# Nanobody mutations at an interface with Dictyostelium NEDD8-like protein 1

Target, the ubiquitin-like protein NEDD8-like protein 1 from Dictyostelium: MLVKVSIHGQEYDLEVQPTDKIQEIKSKINELNGTPVEQIHPYIAGHAMKDGTTISDYPQIVEGSKIQVRVILKSQSDNSEKSEKSGKSEKDCILM

Starting nanobody (VHH): EVQLVESGGGLVQAGGSLRLSCVASGITISNHQLAWYRQPPGNERDWVATIHRSVIAYADSVKGRFTVSRDNAKNTLYLQMNSLEPEDTATYYCWDNWNEIWGQGTLVTVSS

Predicted starting complex, target first:
Amino acid sequence: MLVKVSIHGQEYDLEVQPTDKIQEIKSKINELNGTPVEQIHPYIAGHAMKDGTTISDYPQIVEGSKIQVRVILKSQSDNSEKSEKSGKSEKDCILM
Amino acid sequence: EVQLVESGGGLVQAGGSLRLSCVASGITISNHQLAWYRQPPGNERDWVATIHRSVIAYADSVKGRFTVSRDNAKNTLYLQMNSLEPEDTATYYCWDNWNEIWGQGTLVTVSS
Repeated sequence: MLVKVSIHGQEYDLEVQPTDKIQEIKSKINELNGTPVEQIHPYIAGHAMKDGTTISDYPQIVEGSKIQVRVILKSQSDNSEKSEKSGKSEKDCILM
Repeated sequence: EVQLVESGGGLVQAGGSLRLSCVASGITISNHQLAWYRQPPGNERDWVATIHRSVIAYADSVKGRFTVSRDNAKNTLYLQMNSLEPEDTATYYCWDNWNEIWGQGTLVTVSS
């Protein structure tokens, strides 16, 4: 099935199967734009999609669904902004 | 201003019915993937139902009891809840997956 992935405000069409593991989705995203797999963090409705689960474990995902992807680009920034789970000034840099 | 506003929540006896509405303003939702989620007290937000074009999906816990629909002319998403059970007690949120916005929620309390 086709889904949309949103990465840095850009949308890509991605072909996925219900049996695809989340790690395989990250690999497909890496093939699309070269983002390293370890930097790829897909979300649906604000919840992180876990490695080891499949697309079918997220039954809210249907044909044409958009999956939000957070990318942590440490190599592009000398300032690692990865504070722990506290202290972020904006509530969330996911989508402001 | 873009908003989703839920309404129709309240206190209902087990076995009863409620119809929730989610009215969109500042955007047109007619071609969007829309969803209902719910947050039971003290728990995380759980998926309830998705509607996108002709595709409708439900969580197993609500299948056969809940029906999602929309009225594009009124820019409104609906959730018909029948045969309510105490475990359906939650704040219900609508979600527009295209615009990535939540409504403010409407509380449903089902008493036995």

The site on the target comprises the strand residues Lys4, Ser6, Lys66 and Gln68 and the loop residues Ile44, Ala45, His47, Pro59, Gln60 and Val62 through Ser65. Residues are numbered sequentially along each chain, without an antibody numbering scheme. All structures and binding effects described here are predicted by computation, and none is measured in the laboratory.

In the starting complex, the binder's Gln33 (CDR1), Thr50, His52 and Val55 (CDR2) and framework Trp47 face the target's stretch from Pro59 to Ser65. Its CDR3 residues Asn97, Trp98 and Glu100 meet the target's Lys66 and Gln68, while its Tyr37, Trp95 and Trp102 gather around the target's Ala45. Each trial is compared with the parent sequence, the best design up to that point.

## 1. Q33M and V55T

With Q33M in CDR1 and V55T in CDR2, the nanobody ranks far better, and both mutations enter the parent sequence. Met33 gives up glutamine's hydrogen bonds to the target's Ser65 and Gln60 backbone and lies against Val62 and Gly64, a surface suited to a nonpolar side chain. Thr55 keeps valine's contact with Val62.

The binder's His52 leaves Gly64, but its Asn97 gains contact with Lys66, and its Trp98 now meets Lys4 and hydrogen-bonds to the Gly64 backbone. These CDR3 contacts may contribute to the gain, which cannot be assigned to either mutation alone.

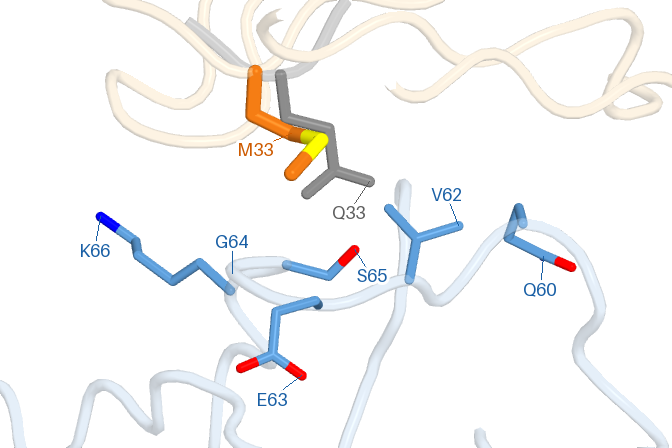
Q33M, with the old side chain in gray, the new one in orange, and target residues including Gln60, Val62, Gly64 and Ser65 in blue. These views use one predicted model apiece and draw its polar contacts as dashes; only those that persist from model to model count as bonds in the text.

## 2. H52Y

H52Y in CDR2 is computed to be favorable and is carried forward. Histidine and tyrosine both only graze the target's Glu63, and the binder's Trp102 loses a contact with the target's Leu95. The contacts do not explain the improvement.

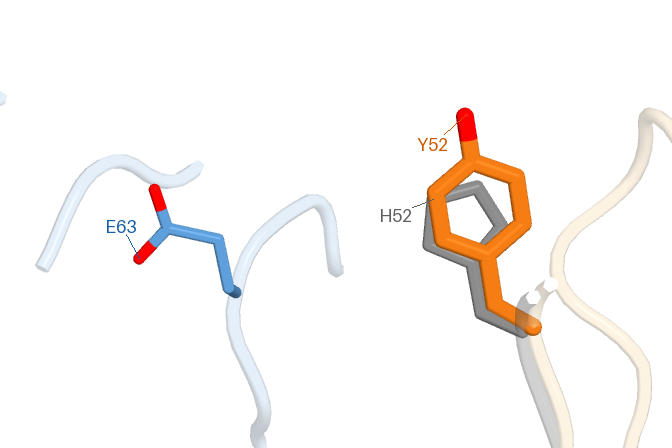
H52Y beside the target's Glu63.

## 3. Y52W

The Y52W variant is expected to be a much weaker binder, so Tyr52 stays. Tryptophan is as marginally in touch with the target's Glu63 as tyrosine, and the binder's Met33 adds a contact with Ser65. The larger ring may be harder to accommodate, but the contacts show no clear cause.

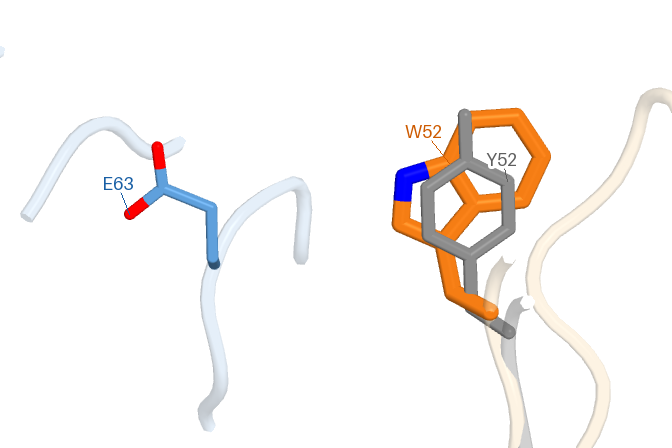
Y52W and the target's Glu63.

## 4. W98Y

W98Y in CDR3 makes the nanobody far less likely to bind, by the model, and is discarded. In the parent, Trp98 rests against the target's Lys4, hydrogen-bonds to the Gly64 backbone, and bonds through its own backbone to Lys66. The variant cannot be placed reliably on the target, so its contacts are unknown. Tyrosine is aromatic but lacks the indole NH that presumably reaches Gly64.

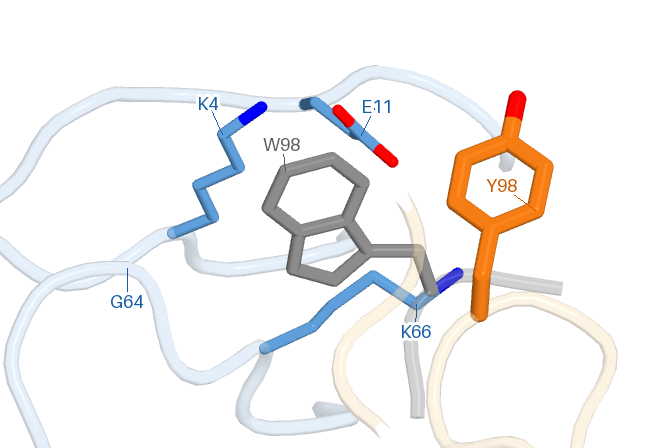
W98Y with the target's Lys4, Glu11, Gly64 and Lys66.

## 5. T55S and W98R

Together, T55S and W98R rank far worse, and neither is kept. The model finds no dependable binding arrangement. Serine lacks the methyl group that may help Thr55 cover the target's Val62, while arginine replaces the indole with a positive charge near the target's Lys4 and Lys66. Either change could be responsible.

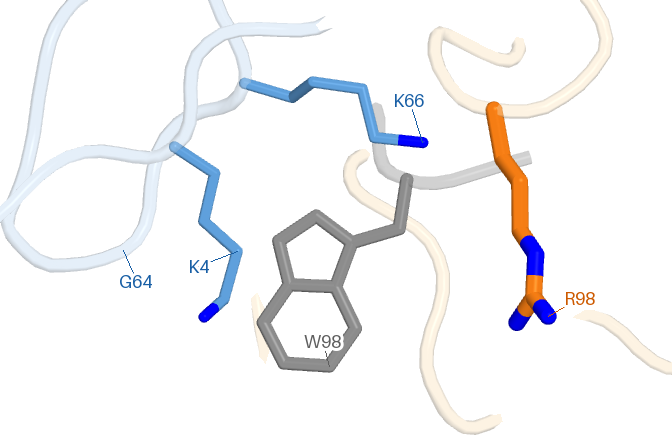
W98R near the target's Lys4, Gly64 and Lys66.

## 6. E100S

E100S in CDR3 is computed to be unfavorable, and the parent keeps Glu100. In the current parent, this glutamate lies along the target's Lys66 and Gln68 and forms a salt bridge with Lys66. Serine only brushes Gln68. It is probably too short to cover this part of the strand, and it also removes the charge pair.

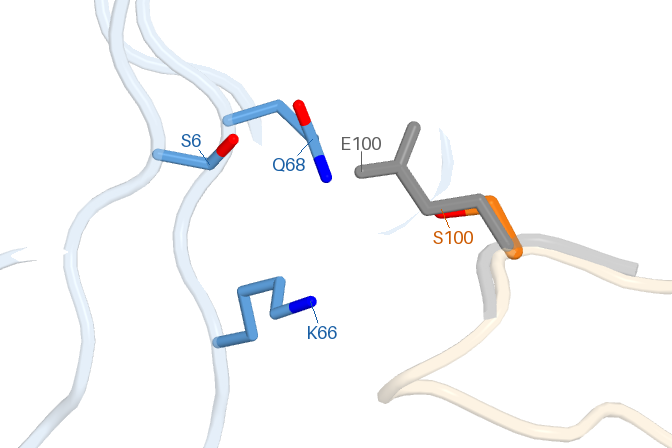
E100S opposite the target's Ser6, Lys66 and Gln68.

## 7. M33N

M33N yields what is expected to be a stronger binder, which becomes the parent sequence. Asparagine loses methionine's contact with the target's Val62, keeps the one with Gly64 and adds a hydrogen bond to Ser65. The binder's Thr50 regains its starting hydrogen bond to the Gln60 backbone, and its Tyr52 settles against Glu63 and Gly64. A shorter side chain may let CDR2 sit closer to this loop.

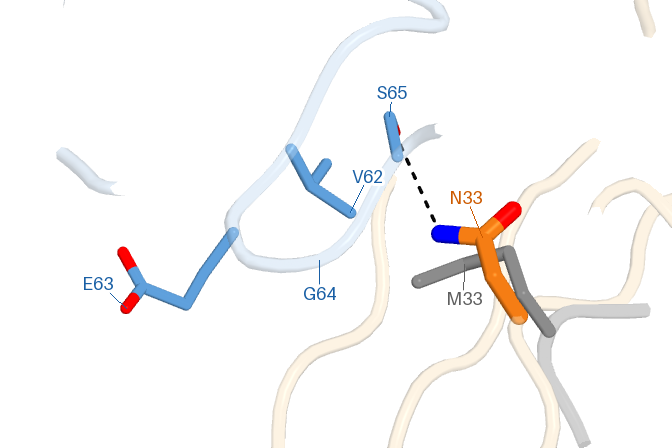
M33N against the target's loop from Val62 to Ser65.

## 8. W98H

The nanobody carrying W98H ranks far worse and is set aside. His98 retains the backbone hydrogen bond to the target's Lys66, but neither the Lys4 contact nor the bond to Gly64. The binder's Asn33 also loses touch with Gly64. Imidazole can donate a hydrogen bond, but the smaller ring apparently cannot do so where the indole does.

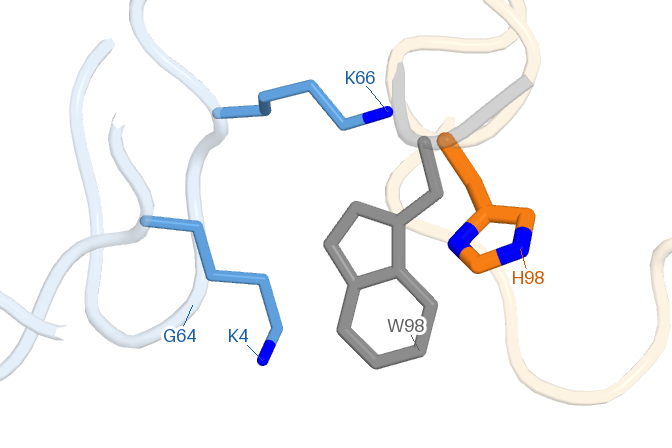
W98H with the target's Lys4, Gly64 and Lys66.

## 9. W98M

With W98M, binding is less likely, by the model, and Trp98 remains. Methionine likewise keeps only the backbone bond to the target's Lys66, and the binder's Asn33 again parts from Gly64. A flexible nonpolar chain seems unable to replace the indole's flat face and donor group. The contacts do not show why the penalty is smaller than with histidine.

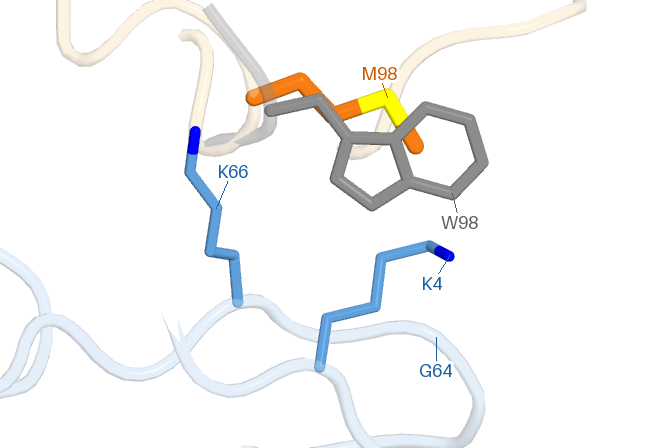
W98M among the target's Lys4, Gly64 and Lys66.

## 10. Y52P

Y52P is computed to be strongly unfavorable and is not retained. Tyr52 lies against the target's Glu63 and Gly64, whereas proline meets Val62 instead. Contacts also disappear between the binder's Asn33 and Gly64, its Thr55 and Val62, and its Glu100 and Lys66. Such scattered losses suggest that proline's constrained backbone reshapes CDR2 or shifts the nanobody on the site.

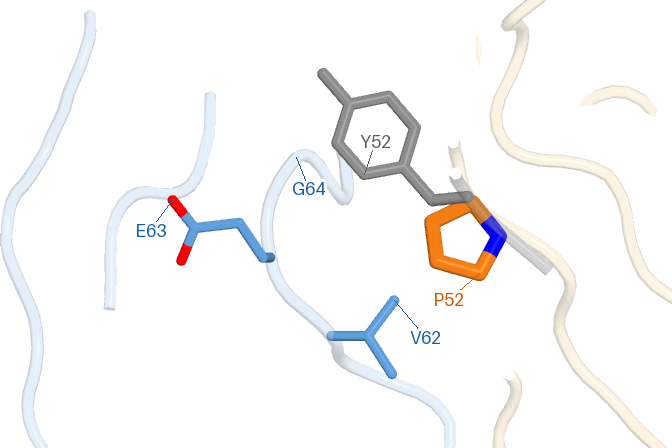
Y52P beside the target's Val62, Glu63 and Gly64.

## 11. N97E

N97E in CDR3 gives a much weaker predicted binder, leaving the parent unchanged. Asn97 sits against the target's Lys66 and hydrogen-bonds to its backbone, while the variant has no trustworthy modelled complex. A glutamate near a lysine might seem complementary, but this position faces the main chain, where a short neutral amide that can both donate and accept hydrogen bonds probably fits better.

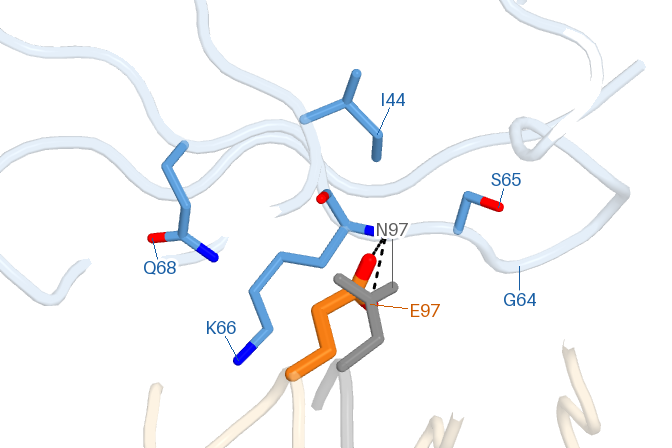
N97E with target residues including Ile44, Ser65, Lys66 and Gln68.

## 12. N33L and A57P

The pairing of N33L in CDR1 with A57P in CDR2 is more likely to bind, by the model, and both pass into the parent sequence. Leu33 gives up the hydrogen bond to the target's Ser65 but spans Val62, Gly64 and Ser65. Ala57 only skims Pro59 and Val62, whereas Pro57 rests on Val62. The binder's Tyr52 loses its Gly64 contact. Fuller nonpolar coverage of Val62 is a plausible cause, although the mutations are not tested separately.

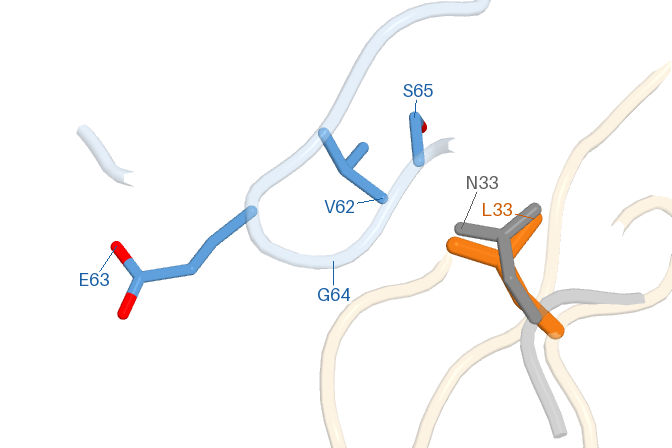
N33L over the target's Val62, Glu63, Gly64 and Ser65.

## 13. Y52E and N97I

Combining Y52E with N97I ranks far worse, and both are dropped. The variant's position on the target is too uncertain to assign contacts. Glu52 would put a negative charge where tyrosine meets the target's Glu63, and isoleucine has no side-chain group to reproduce Asn97's bond to the Lys66 backbone. Their individual effects are unresolved.

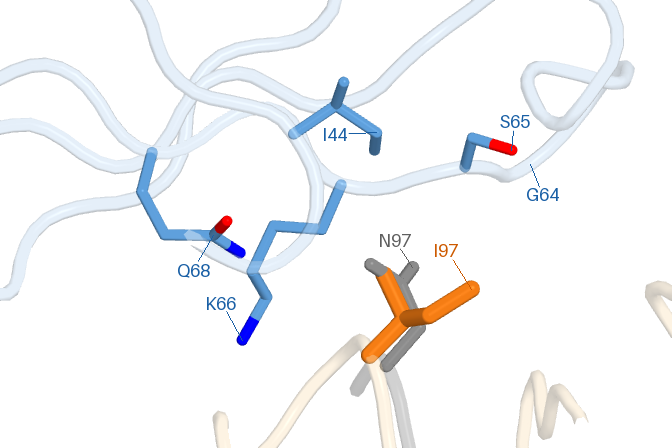
N97I, with the variant laid onto the earlier design's pose, near the target's Ile44, Ser65, Lys66 and Gln68.

## 14. W98S

W98S is expected to weaken binding and is not adopted. Ser98 preserves the backbone bond to the target's Lys66, which needs no particular side chain, but loses the Lys4 contact and the bond to Gly64. The binder's Leu33 also comes away from Gly64. Similar losses with histidine and methionine suggest that Trp98 helps hold this target loop against CDR1.

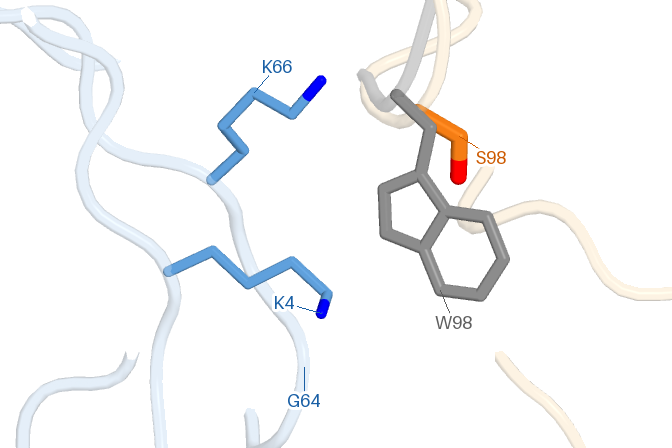
W98S facing the target's Lys4, Gly64 and Lys66.

## 15. W98Y

Applied to the parent that now carries Leu33 and Pro57, W98Y is computed to be unfavorable, and tryptophan is retained. This time the complex can be modelled, and Tyr98 keeps only the backbone bond to the target's Lys66. The binder's Leu33 loses Val62 and Gly64, and its Glu100 loses the salt bridge to Lys66. Aromatic character alone appears insufficient here.

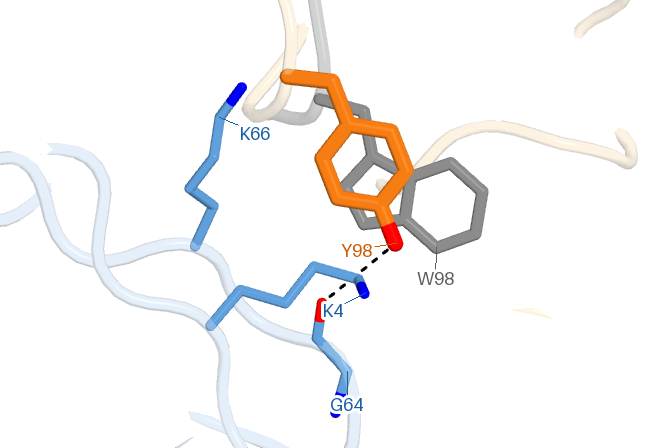
W98Y alongside the target's Lys4, Gly64 and Lys66.

## 16. T50Y

T50Y in CDR2 leaves the nanobody much less likely to bind, by the model, so Thr50 stays. Threonine hydrogen-bonds to the target's Gln60 backbone, and the variant yields no well-defined complex. Tyrosine also carries a hydroxyl, but much farther from the main chain, and its ring probably crowds a closely fitted part of the interface.

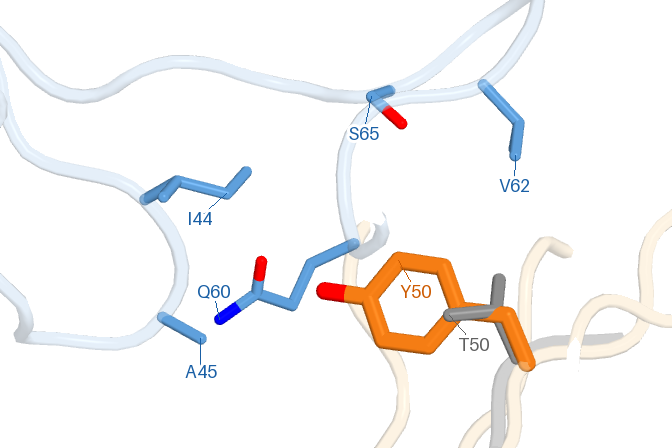
T50Y with the target's Ile44, Ala45, Gln60, Val62 and Ser65.

## 17. N97E and W98D

The CDR3 double mutant N97E and W98D ranks far worse and is rejected. Glu97 contacts the target's Ser65 and Lys66 and still bonds to the Lys66 backbone, but Asp98 loses tryptophan's interactions and only grazes Lys66. The binder's Leu33 leaves Val62 and Gly64, and its Thr50 loses the bond to Gln60. Added negative charge near the target's lysines does not appear to compensate. Other substitutions at 98 and N97E alone are also unfavorable in the model, so both changes may contribute.

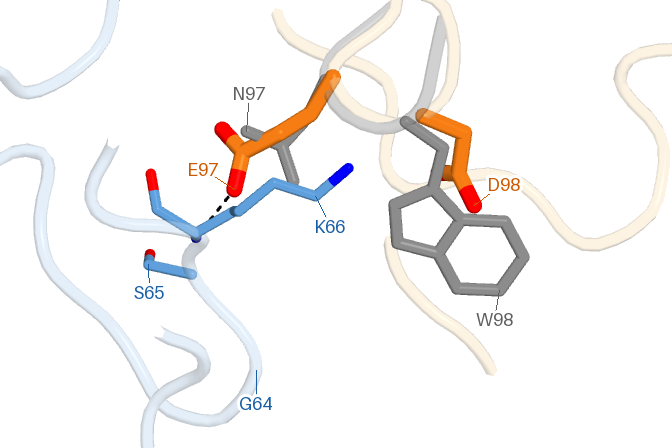
N97E and W98D, with the old binder laid onto the new pose, beside the target's Gly64, Ser65 and Lys66.

## 18. E100Y

E100Y ranks about the same as the parent sequence, which keeps Glu100. Tyrosine maintains contact with the target's Gln68 but loses both the packing and the salt bridge with Lys66, while the binder's Asn97 gains contact with Ser65. The salt bridge therefore seems replaceable. Taken with E100S, this suggests that a side chain large enough to cover Gln68 matters more than its charge.

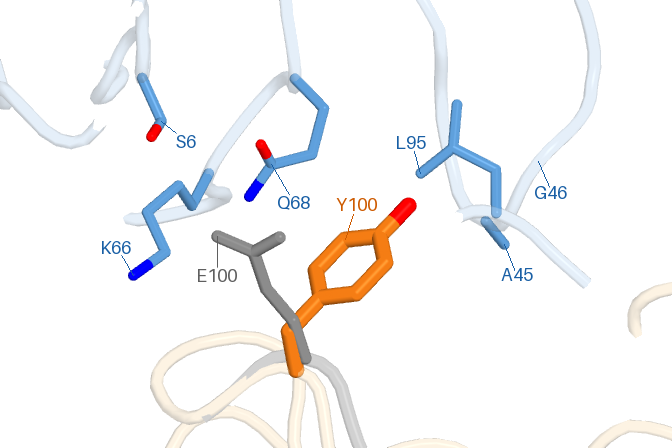
E100Y with target residues including Ser6, Ala45, Lys66 and Gln68.

## 19. L33F and P57S

L33F with P57S is expected to be a far weaker binder, and neither mutation is kept. Phe33 touches the same target residues as leucine, Val62, Gly64 and Ser65, while Ser57 retains only a marginal contact with Val62. The binder's Tyr52 regains Gly64, but its Thr50 loses the Gln60 bond, its Thr55 leaves Val62, and its Glu100 no longer lies against Lys66. The bulkier ring may push the partners apart, or the loss of proline may loosen CDR2; the trial does not distinguish these.

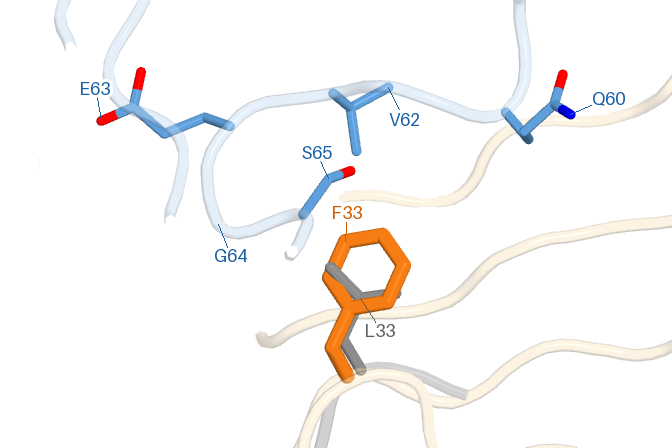
L33F with the target's Gln60 and Val62 through Ser65.

## Resulting design

The best design overall is the one from trial 12, which differs from the start by Q33L, H52Y, V55T and A57P. It ranks far better than the starting nanobody, and its interface is predicted with confidence.

Final sequence: EVQLVESGGGLVQAGGSLRLSCVASGITISNHLLAWYRQPPGNERDWVATIYRSTIPYADSVKGRFTVSRDNAKNTLYLQMNSLEPEDTATYYCWDNWNEIWGQGTLVTVSS

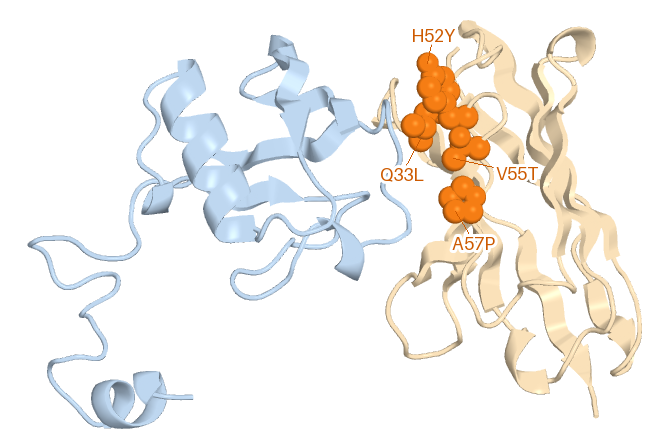
The whole final complex, with the target in pale blue, the binder in pale orange, and side chains that differ from the start as orange spheres.

## What the predictions favor against this target

At the target's Lys4, Gly64 and Lys66, the predictions favor tryptophan at binder position 98, which combines a broad ring with a hydrogen bond to the Gly64 backbone. Every replacement tried, alone or paired, ranks worse. Beside it, the neutral amide of Asn97 suits the Lys66 backbone. Position 100 favors a side chain that reaches Gln68, with glutamate and tyrosine about equal and serine poorer.

Around the target's Val62, the preferred combination is compact and largely nonpolar: the binder's Leu33, Thr55 and Pro57, each introduced as part of a pair. Asparagine also serves at 33, ranking above methionine. Small, polar Thr50 suits the Gln60 backbone, and tyrosine is the best residue tried at 52, beside Glu63, for reasons the contacts only partly reveal.

The binder's Tyr37, Trp95 and Trp102 surround the target's Ala45, its Trp47 covers Pro59 and Gln60, and its Arg45 backbone bonds to the target's His47. These positions are never mutated, so their preferences are untested.

The predictions argue against replacing Trp98, putting glutamate at 97, tyrosine at 50, or tryptophan or proline at 52, shortening residue 100 to serine, and pairing Phe33 with Ser57. Overall, they favor close shape fit and hydrogen bonds to the target's backbone over charges added to match its lysines.